The target was the archaeal DNA-directed RNA polymerase subunit Rpo11.

Target sequence: MELTIVNKTENEISIKVVGETHTLLNTLKTALLNNKHVEIASYDIKHTTISDPILFVRTDGADPIAIIKKAANEVIKECDEFIEIFTKKAKD

Starting binder: MDDIEELLRRLARRMKRFFKLLEETDDPDLVLEALGILAKMIEALIEVASKYFKKGKGISKEEIEKETEEALKKFEKMVDDFLEKIRKR

The predicted pose of the binder on its target:
């Protein structure tokens, strides 16, 4: 998966996503939407074979890169929770 | 299973260390490259879990553990290479 900035302002960023990472992008979008500083987070994967998906983030003034870093950290925490659930279920 | 659990926890700890080191850069392109590495780690985590649930169909616990260790070593190299790029700046 490769990520390329196609547009960036003080409070907006558009990222072109090349390659398949639907699991990460769906999880990242959810984490972005849970952040109170995020006004818009959108990701369209309906036609990935026709065009590369665009992840768009608009904030209330917070730095979009800092917000993406925080969202990535939340994804890492969800991976920890997945591991806990997985290991408990496997012990049963 | 305890061996697989430990391997998965090592993977998670390295993802956290990687993210903590990412705090040292504000370069948007480097942040996005790091996110791509994280994506590969998450895909590996999901693949290990999937294979573990299918282990009774011709894949052993030992094979899953070996593949997980190989994935972890590959991830560690990717992270080391990325960190070297940051430190050269």
């Amino acid at each position: 998966m490769e990520l390329t900035i196609v547009n960036k302002t003080e409070n907006e960023i558009s990222i072109k996503v090349v390659g398949e990472t639907h699991t990460l992008l769906n999880t990242l979008k959810t984490a972005l939407l849970n952040n109170k500083h995020v006004e818009i987070a959108s990701y369209d994967i309906k036609h990935t074979t026709i065009s590369d998906p665009i992840l768009f983030v608009r904030t209330d003034g917070a730095d979009p890169i800092a917000i993406i870093k925080k969202a990535a950290n939340e994804v890492i925490k969800e991976c920890d929770e997945f591991i806990e659930i997985f290991t408990k279920k496997a012990k049963d | 299973m305890d061996d697989i659990e430990e391997l998965l926890r090592r993977l998670a700890r390295r993802m956290k260390r990687f993210f903590k080191l990412l705090e040292e850069t504000d370069d948007p392109d480097l942040v996005l490259e790091a996110l791509g590495i994280l994506a590969k780690m998450i895909e590996a985590l999901i693949e290990v879990a999937s294979k573990y649930f299918k282990k009774g169909k011709g894949i052993s616990k030992e094979e899953i553990e070996k593949e997980t260790e190989e994935a972890l070593k590959k991830f560690e190299k990717m992270v080391d290479d990325f960190l070297e790029k940051i430190r050269k700046r």

All structures and outcomes described here were predicted by computation, and none was tested experimentally.

Trial 1, L8I/A12H/I46T, ranked about level with the starting design, which remained the parent. In the binder's first helix, Ile8 lay against target Ile83 where leucine had met Phe86, and His12 hydrogen bonded to target Asp80, which alanine had only grazed. In the second helix, Thr46 gave up the packing on target Thr23. The gain and loss may have cancelled, or neither may have mattered much.

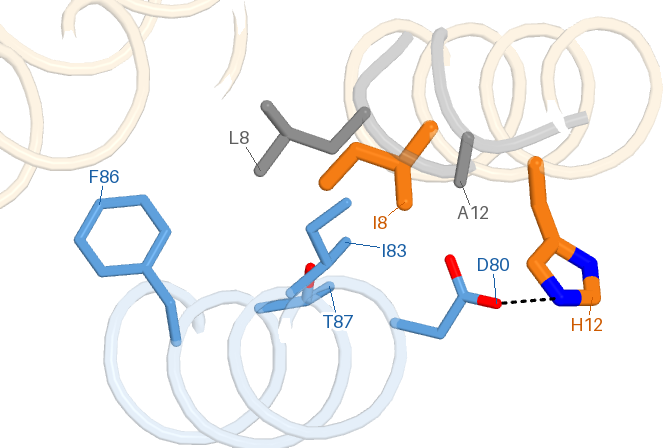
L8I and A12H near target Asp80, Ile83 and Phe86, with old side chains in gray, new ones in orange and target residues in blue. Throughout, dashed lines are the polar contacts of just the one model drawn; the text goes by what most predictions agree on, which may be fewer bonds.

Trial 2 made M1Q/F19L/L32I/A49Y and left the ranking essentially unchanged. Binder Ile32 kept leucine's contacts on the target's strands and also reached helical Ile65 and Ile68. On the other hand, Leu19 lacked phenylalanine's contact with target Lys69, Tyr49 held target Phe82 but lost Phe86, and Gln1 found no lasting partner.

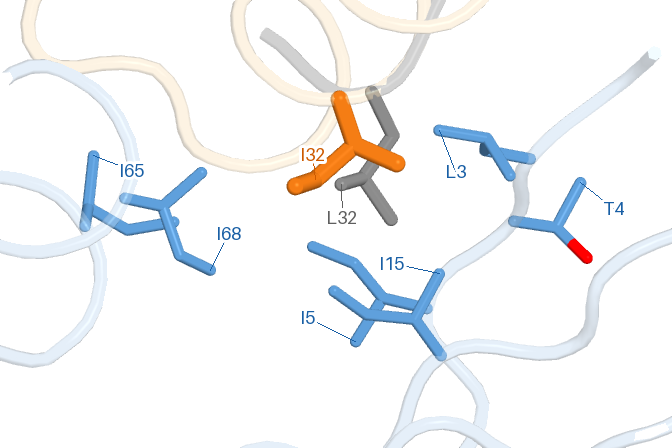
L32I among target Leu3, Thr4, Ile5, Ile15, Ile65 and Ile68.

In trial 3, E5Y/L8I performed much like the parent in silico. Binder Tyr5 replaced the salt bridge to target Lys91 with packing on Ala90 and Lys91 and hydrogen bonds to their backbone, while Ile8 touched both target Ile83 and Phe86. This different grip on the end of the target helix brought no net advantage.

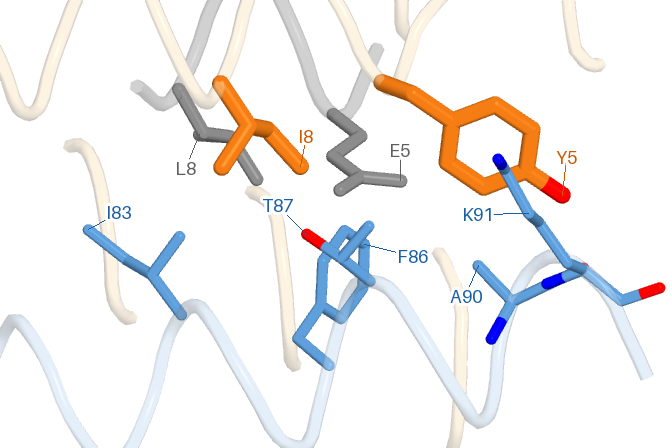
E5Y and L8I beside target Ile83, Phe86, Thr87, Ala90 and Lys91.

Trial 4, L8V/G36N, was not expected to alter affinity appreciably. Binder Val8 traded target Phe86 for Ile83, and Asn36 hydrogen bonded to the backbone of target Met1, which glycine had scarcely reached. As with His12, a variant with an added hydrogen bond did no better overall.

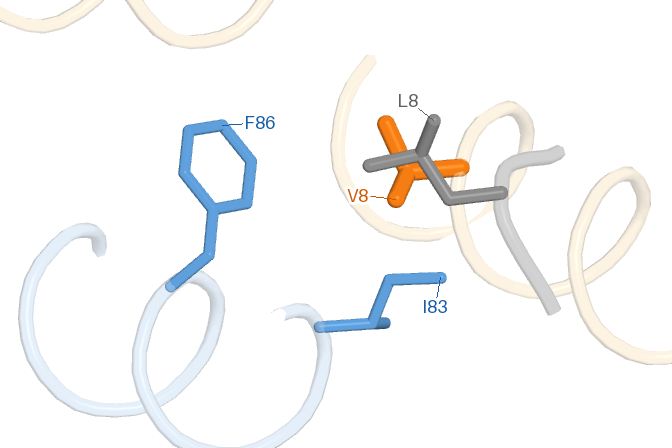
L8V beside target Ile83 and Phe86.

Trial 5 combined M1N/I4F/L35E/A49L and ranked far lower. The binder could not be placed reliably, so there were no new contacts to interpret. In the parent, Leu35 had rested on target Leu3, and Ala49 on target Phe82 and Phe86. Burying a carboxylate against a leucine is costly, which made L35E a plausible cause, though it was not isolated.

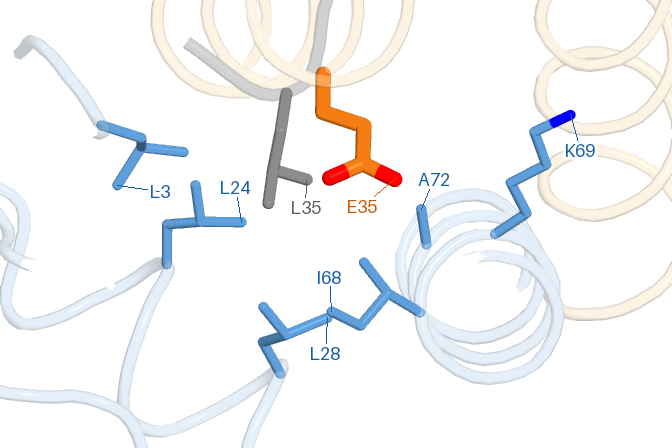
L35E, superimposed on the parent's pose, near target Leu3, Leu28, Ile68 and Ala72.

Trial 6, L32I/A39L, outperformed the parent in silico and took its place. Binder Ile32 retained target Leu3, Thr4, Ile5 and Ile15 and added Ile13, Ile65 and Ile68, spanning a hydrophobic patch between strands and helix. Leu39 brought a larger nonpolar side chain to alanine's partners, target Met1 and Leu24, and binder Ile42 now met Leu24 too. L32I had also been part of the neutral trial 2, so either Leu39 supplied the difference or the other changes there had masked a benefit.

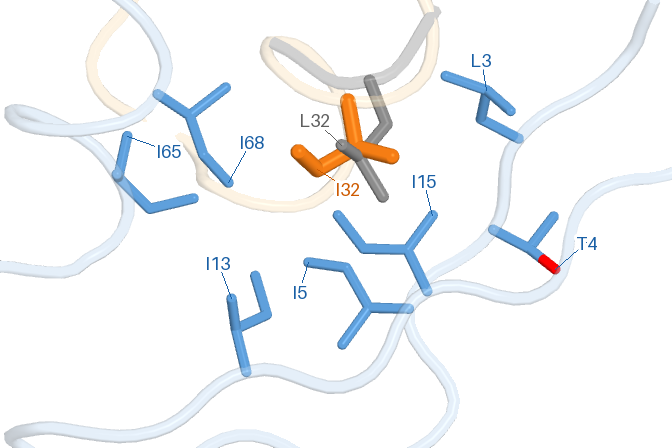
L32I with target Leu3, Ile5, Ile13, Ile15, Ile65 and Ile68.

With F19P/E23Y/L39I/E43L, trial 7 underperformed by a wide margin in silico. Binder Ile39 and Leu43 kept the same packing partners, although the hydrogen bond from Glu43 to target Thr21 was gone. Pro19 lost target Lys69 and Ala72, and Tyr23 leaned on Lys69 in place of a backbone hydrogen bond. Proline may have distorted the first helix, which would fit the loss of the salt bridge from binder Arg9 to target Glu84 farther along it.

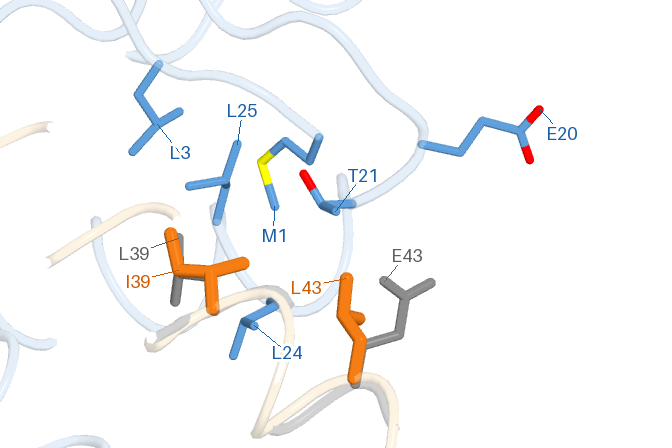
L39I and E43L near target Met1, Thr21 and Leu24.

Trial 8, K40Y/Y52M, ranked alongside the parent. Binder Tyr40 made no stable contact where lysine had brushed target Met1, and Met52 gave up tyrosine's packing on target Phe86 and Ala90, keeping only a glancing touch on the latter. The ring at position 52 therefore seemed dispensable.

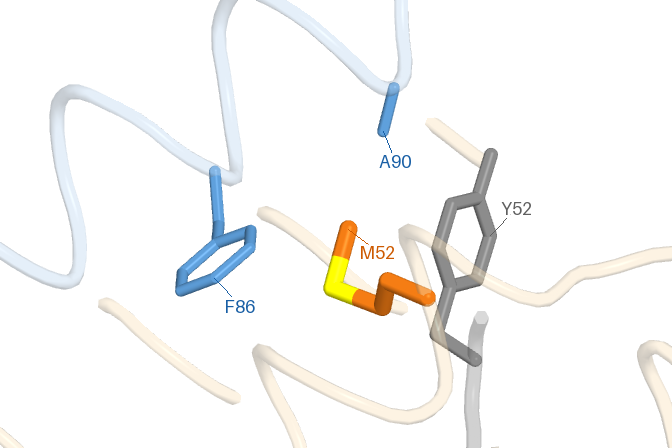
Y52M beside target Phe86 and Ala90.

The changes of trial 9, E23M/E33D/E43K, were expected to enhance affinity and were carried forward. Binder Met23 preserved the backbone hydrogen bond to target Lys69 and added packing against it, as suits a flexible nonpolar side chain beside lysine's long aliphatic stem. Lys43 stayed on target Thr21 but lost the hydrogen bond and the Leu24 contact, while Asp33 remained marginal to target Leu3. Met23 offered the simplest explanation, but the three contributions could not be separated.

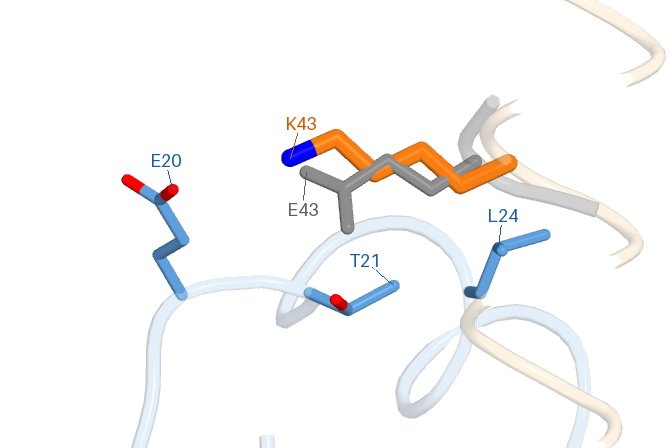
E43K near target Glu20, Thr21 and Leu24.

Trial 10 introduced P28Y/V31L and fell far below the new parent in the ranking. Binder Pro28, at the start of the second helix, had fitted against target Lys8 and Ile65, whereas tyrosine kept only Ile65. Leu31 had the same partners as valine, target Ile65 and Lys69. Neighboring binder Ile32 lost target Thr4 and Ile13, suggesting that the added bulk eased this end of the helix away from the strands.

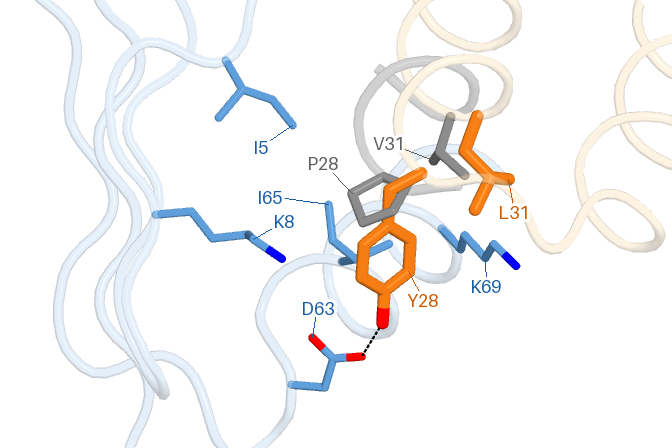
P28Y and V31L near target Lys8, Ile65 and Lys69.

Trial 11, I32A/K40R/K43R, was expected to reduce affinity. Of the broad patch that binder Ile32 had covered, alanine reached only target Leu3 and Ile5. Arg40 lay on target Met1 as lysine had, and Arg43 only skimmed target Thr21 and its neighbors. Leaving the hydrophobic patch underfilled was the likeliest cost.

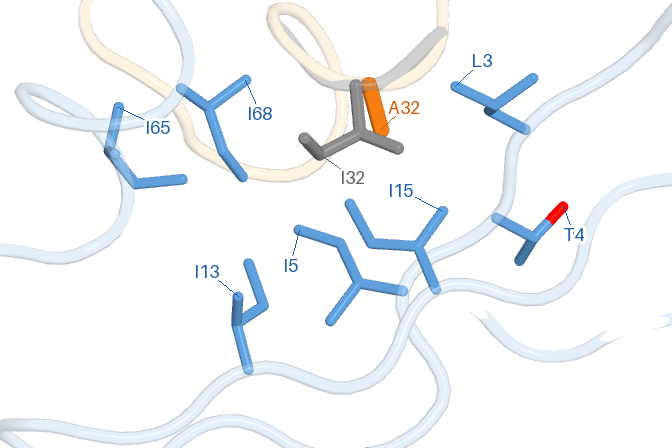
I32A among target Leu3, Ile5, Ile13, Ile15, Ile65 and Ile68.

In trial 12, E5S/L38I/L45F ranked much lower than the parent. Binder Ser5 touched target Phe86 but lost Thr87 and the Lys91 salt bridge. Ile38 stayed on target Ile76, and Phe45 added target Phe82 to Cys79 and Ile83. Farther off, binder Met23 lost its hydrogen bond to target Lys69, and Ile32 again lost target Thr4 and Ile13, so the local gains may have come with a shift in how the whole binder sat.

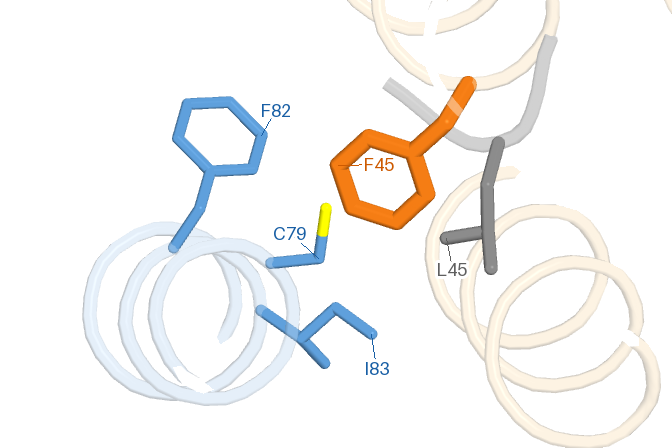
L45F against target Cys79, Phe82 and Ile83.

Trial 13, L22I/L35I, made little difference to predicted affinity. Binder Ile22 formed a backbone hydrogen bond to target Lys69 where leucine had packed against it, and Ile35 kept target Leu3 while losing Leu28. Position 35 apparently tolerated another hydrophobic side chain of equal size.

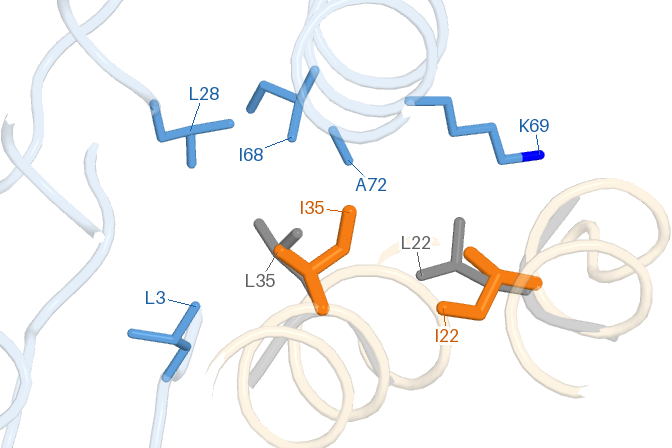
L35I and L22I near target Leu3, Leu28 and Lys69.

Trial 14 brought in D26E/K43E/L45R/S50A, ranked higher and became the parent. Binder Arg45 gave up leucine's contact with target Cys79 but kept Ile83 and formed a salt bridge with Asp80. Arginine suits such a border, laying its stem on nonpolar surface while its tip reaches an acid. Binder Ala50 settled on target Phe86, which serine had hardly met, and Lys40 gained a hydrogen bond to the backbone of target Met1. Glu26 had no steady partner and the restored Glu43 only faint ones, so the contacts pointed to positions 45 and 50 without proving either.

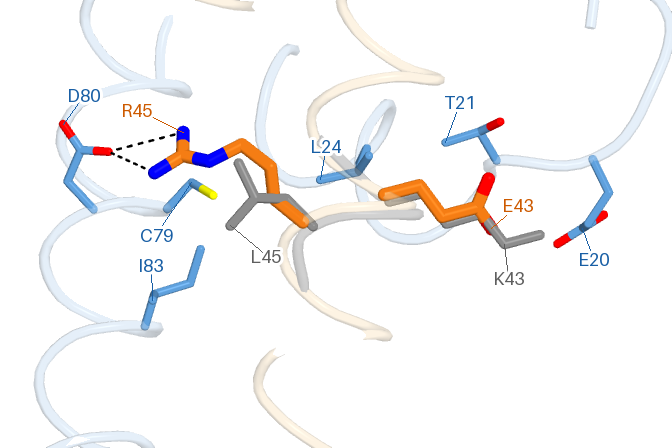
L45R and K43E with target Thr21, Leu24, Cys79, Asp80 and Ile83.

Trial 15, L22E/L35V/A49I/F53Q, was expected to reduce affinity sharply. Binder Glu22 nearly let go of target Lys69 despite their opposite charges, and Val35 offered target Leu3 a shorter side chain. Ile49 added target Phe82, while Gln53 kept target Phe86 but lost Lys89. Removing hydrophobic surface at several sites probably contributed, and crowding at position 49 could not be excluded.

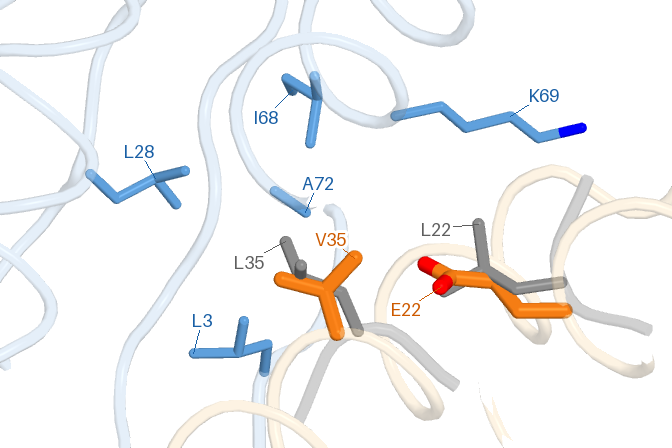
L35V and L22E near target Leu3, Leu28, Lys69 and Ala72.

In trial 16, P28E/L39W/I42V underperformed in silico. Binder Glu28 gained a salt bridge to target Lys8 but sat close to the like charge of Asp63. Trp39 extended to target Leu28, Ala72 and Val75, and Val42 retained target Leu24 and Cys79. These richer contacts did not explain the drop. Repulsion or overpacking might have, since binder Ile32 lost target Ile13 and Lys40 lost its hydrogen bond to target Met1.

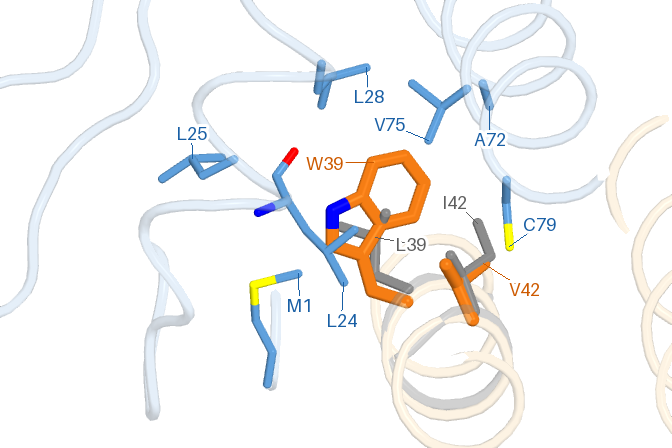
L39W and I42V among target Met1, Leu24, Leu28, Ala72, Val75 and Cys79.

Trial 17, E5D/P28R/I46V/A49K, ranked far beneath the parent and gave no trustworthy binding mode. Judging from the parent, Arg28 would have put a positive charge near target Lys8, and Lys49 another against hydrophobic target Ile83 and Phe86. The shorter Asp5 and Val46 might also have fallen short of their target partners, Lys91 for the first and Cys79 and Phe82 for the second. Any of these could have contributed.

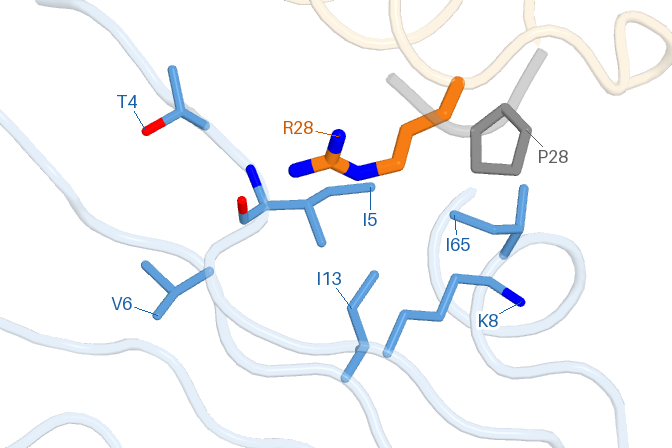
P28R, superimposed on the parent's pose, near target Ile5, Lys8, Ile13 and Ile65.

The best design was that of trial 14, which ranked far higher than the start and had a confidently predicted interface. It carried E23M/D26E/L32I/E33D/A39L/L45R/S50A, with position 43 back at its original glutamate.

Final binder: MDDIEELLRRLARRMKRFFKLLMETEDPDLVIDALGILLKMIEARIEVAAKYFKKGKGISKEEIEKETEEALKKFEKMVDDFLEKIRKR

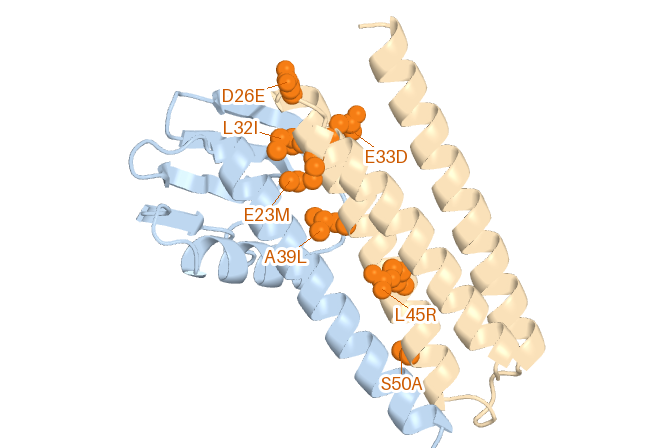
The final complex, with the target in pale blue, the binder in pale orange and side chains that differ from the start as orange spheres.

Overall, the predictions favored a binder whose second helix presented a row of medium-sized aliphatic side chains: Ile32 in the patch around target Ile5, Ile13, Ile15, Ile65 and Ile68, leucine or isoleucine at 35 on target Leu3, and Leu39 and Ile42 on target Leu24. Farther along, they favored the combination of Arg45 spanning target Asp80 and Ile83 with alanines at 49 and 50 and Phe53 around target Phe86. From the first helix, the best design placed Met15 and Phe19 on target Ile76, and Leu22 and Met23 along target Lys69, with salt bridges from Glu5 to target Lys91 and from Lys16 to target Asp80.

The predictions disfavored variants that replaced binder Pro28, put proline at 19, trimmed position 32, made 35 smaller or charged, or placed lysine at 49. Large aromatics at 39 and 45 added contacts but appeared only in lower-ranked designs. All of these came with other changes, so each remained an inference. Binder positions 8 and 52 seemed permissive, and extra contacts elsewhere did not pay off in any variant where Ile32 lost part of its hold on the target's strands.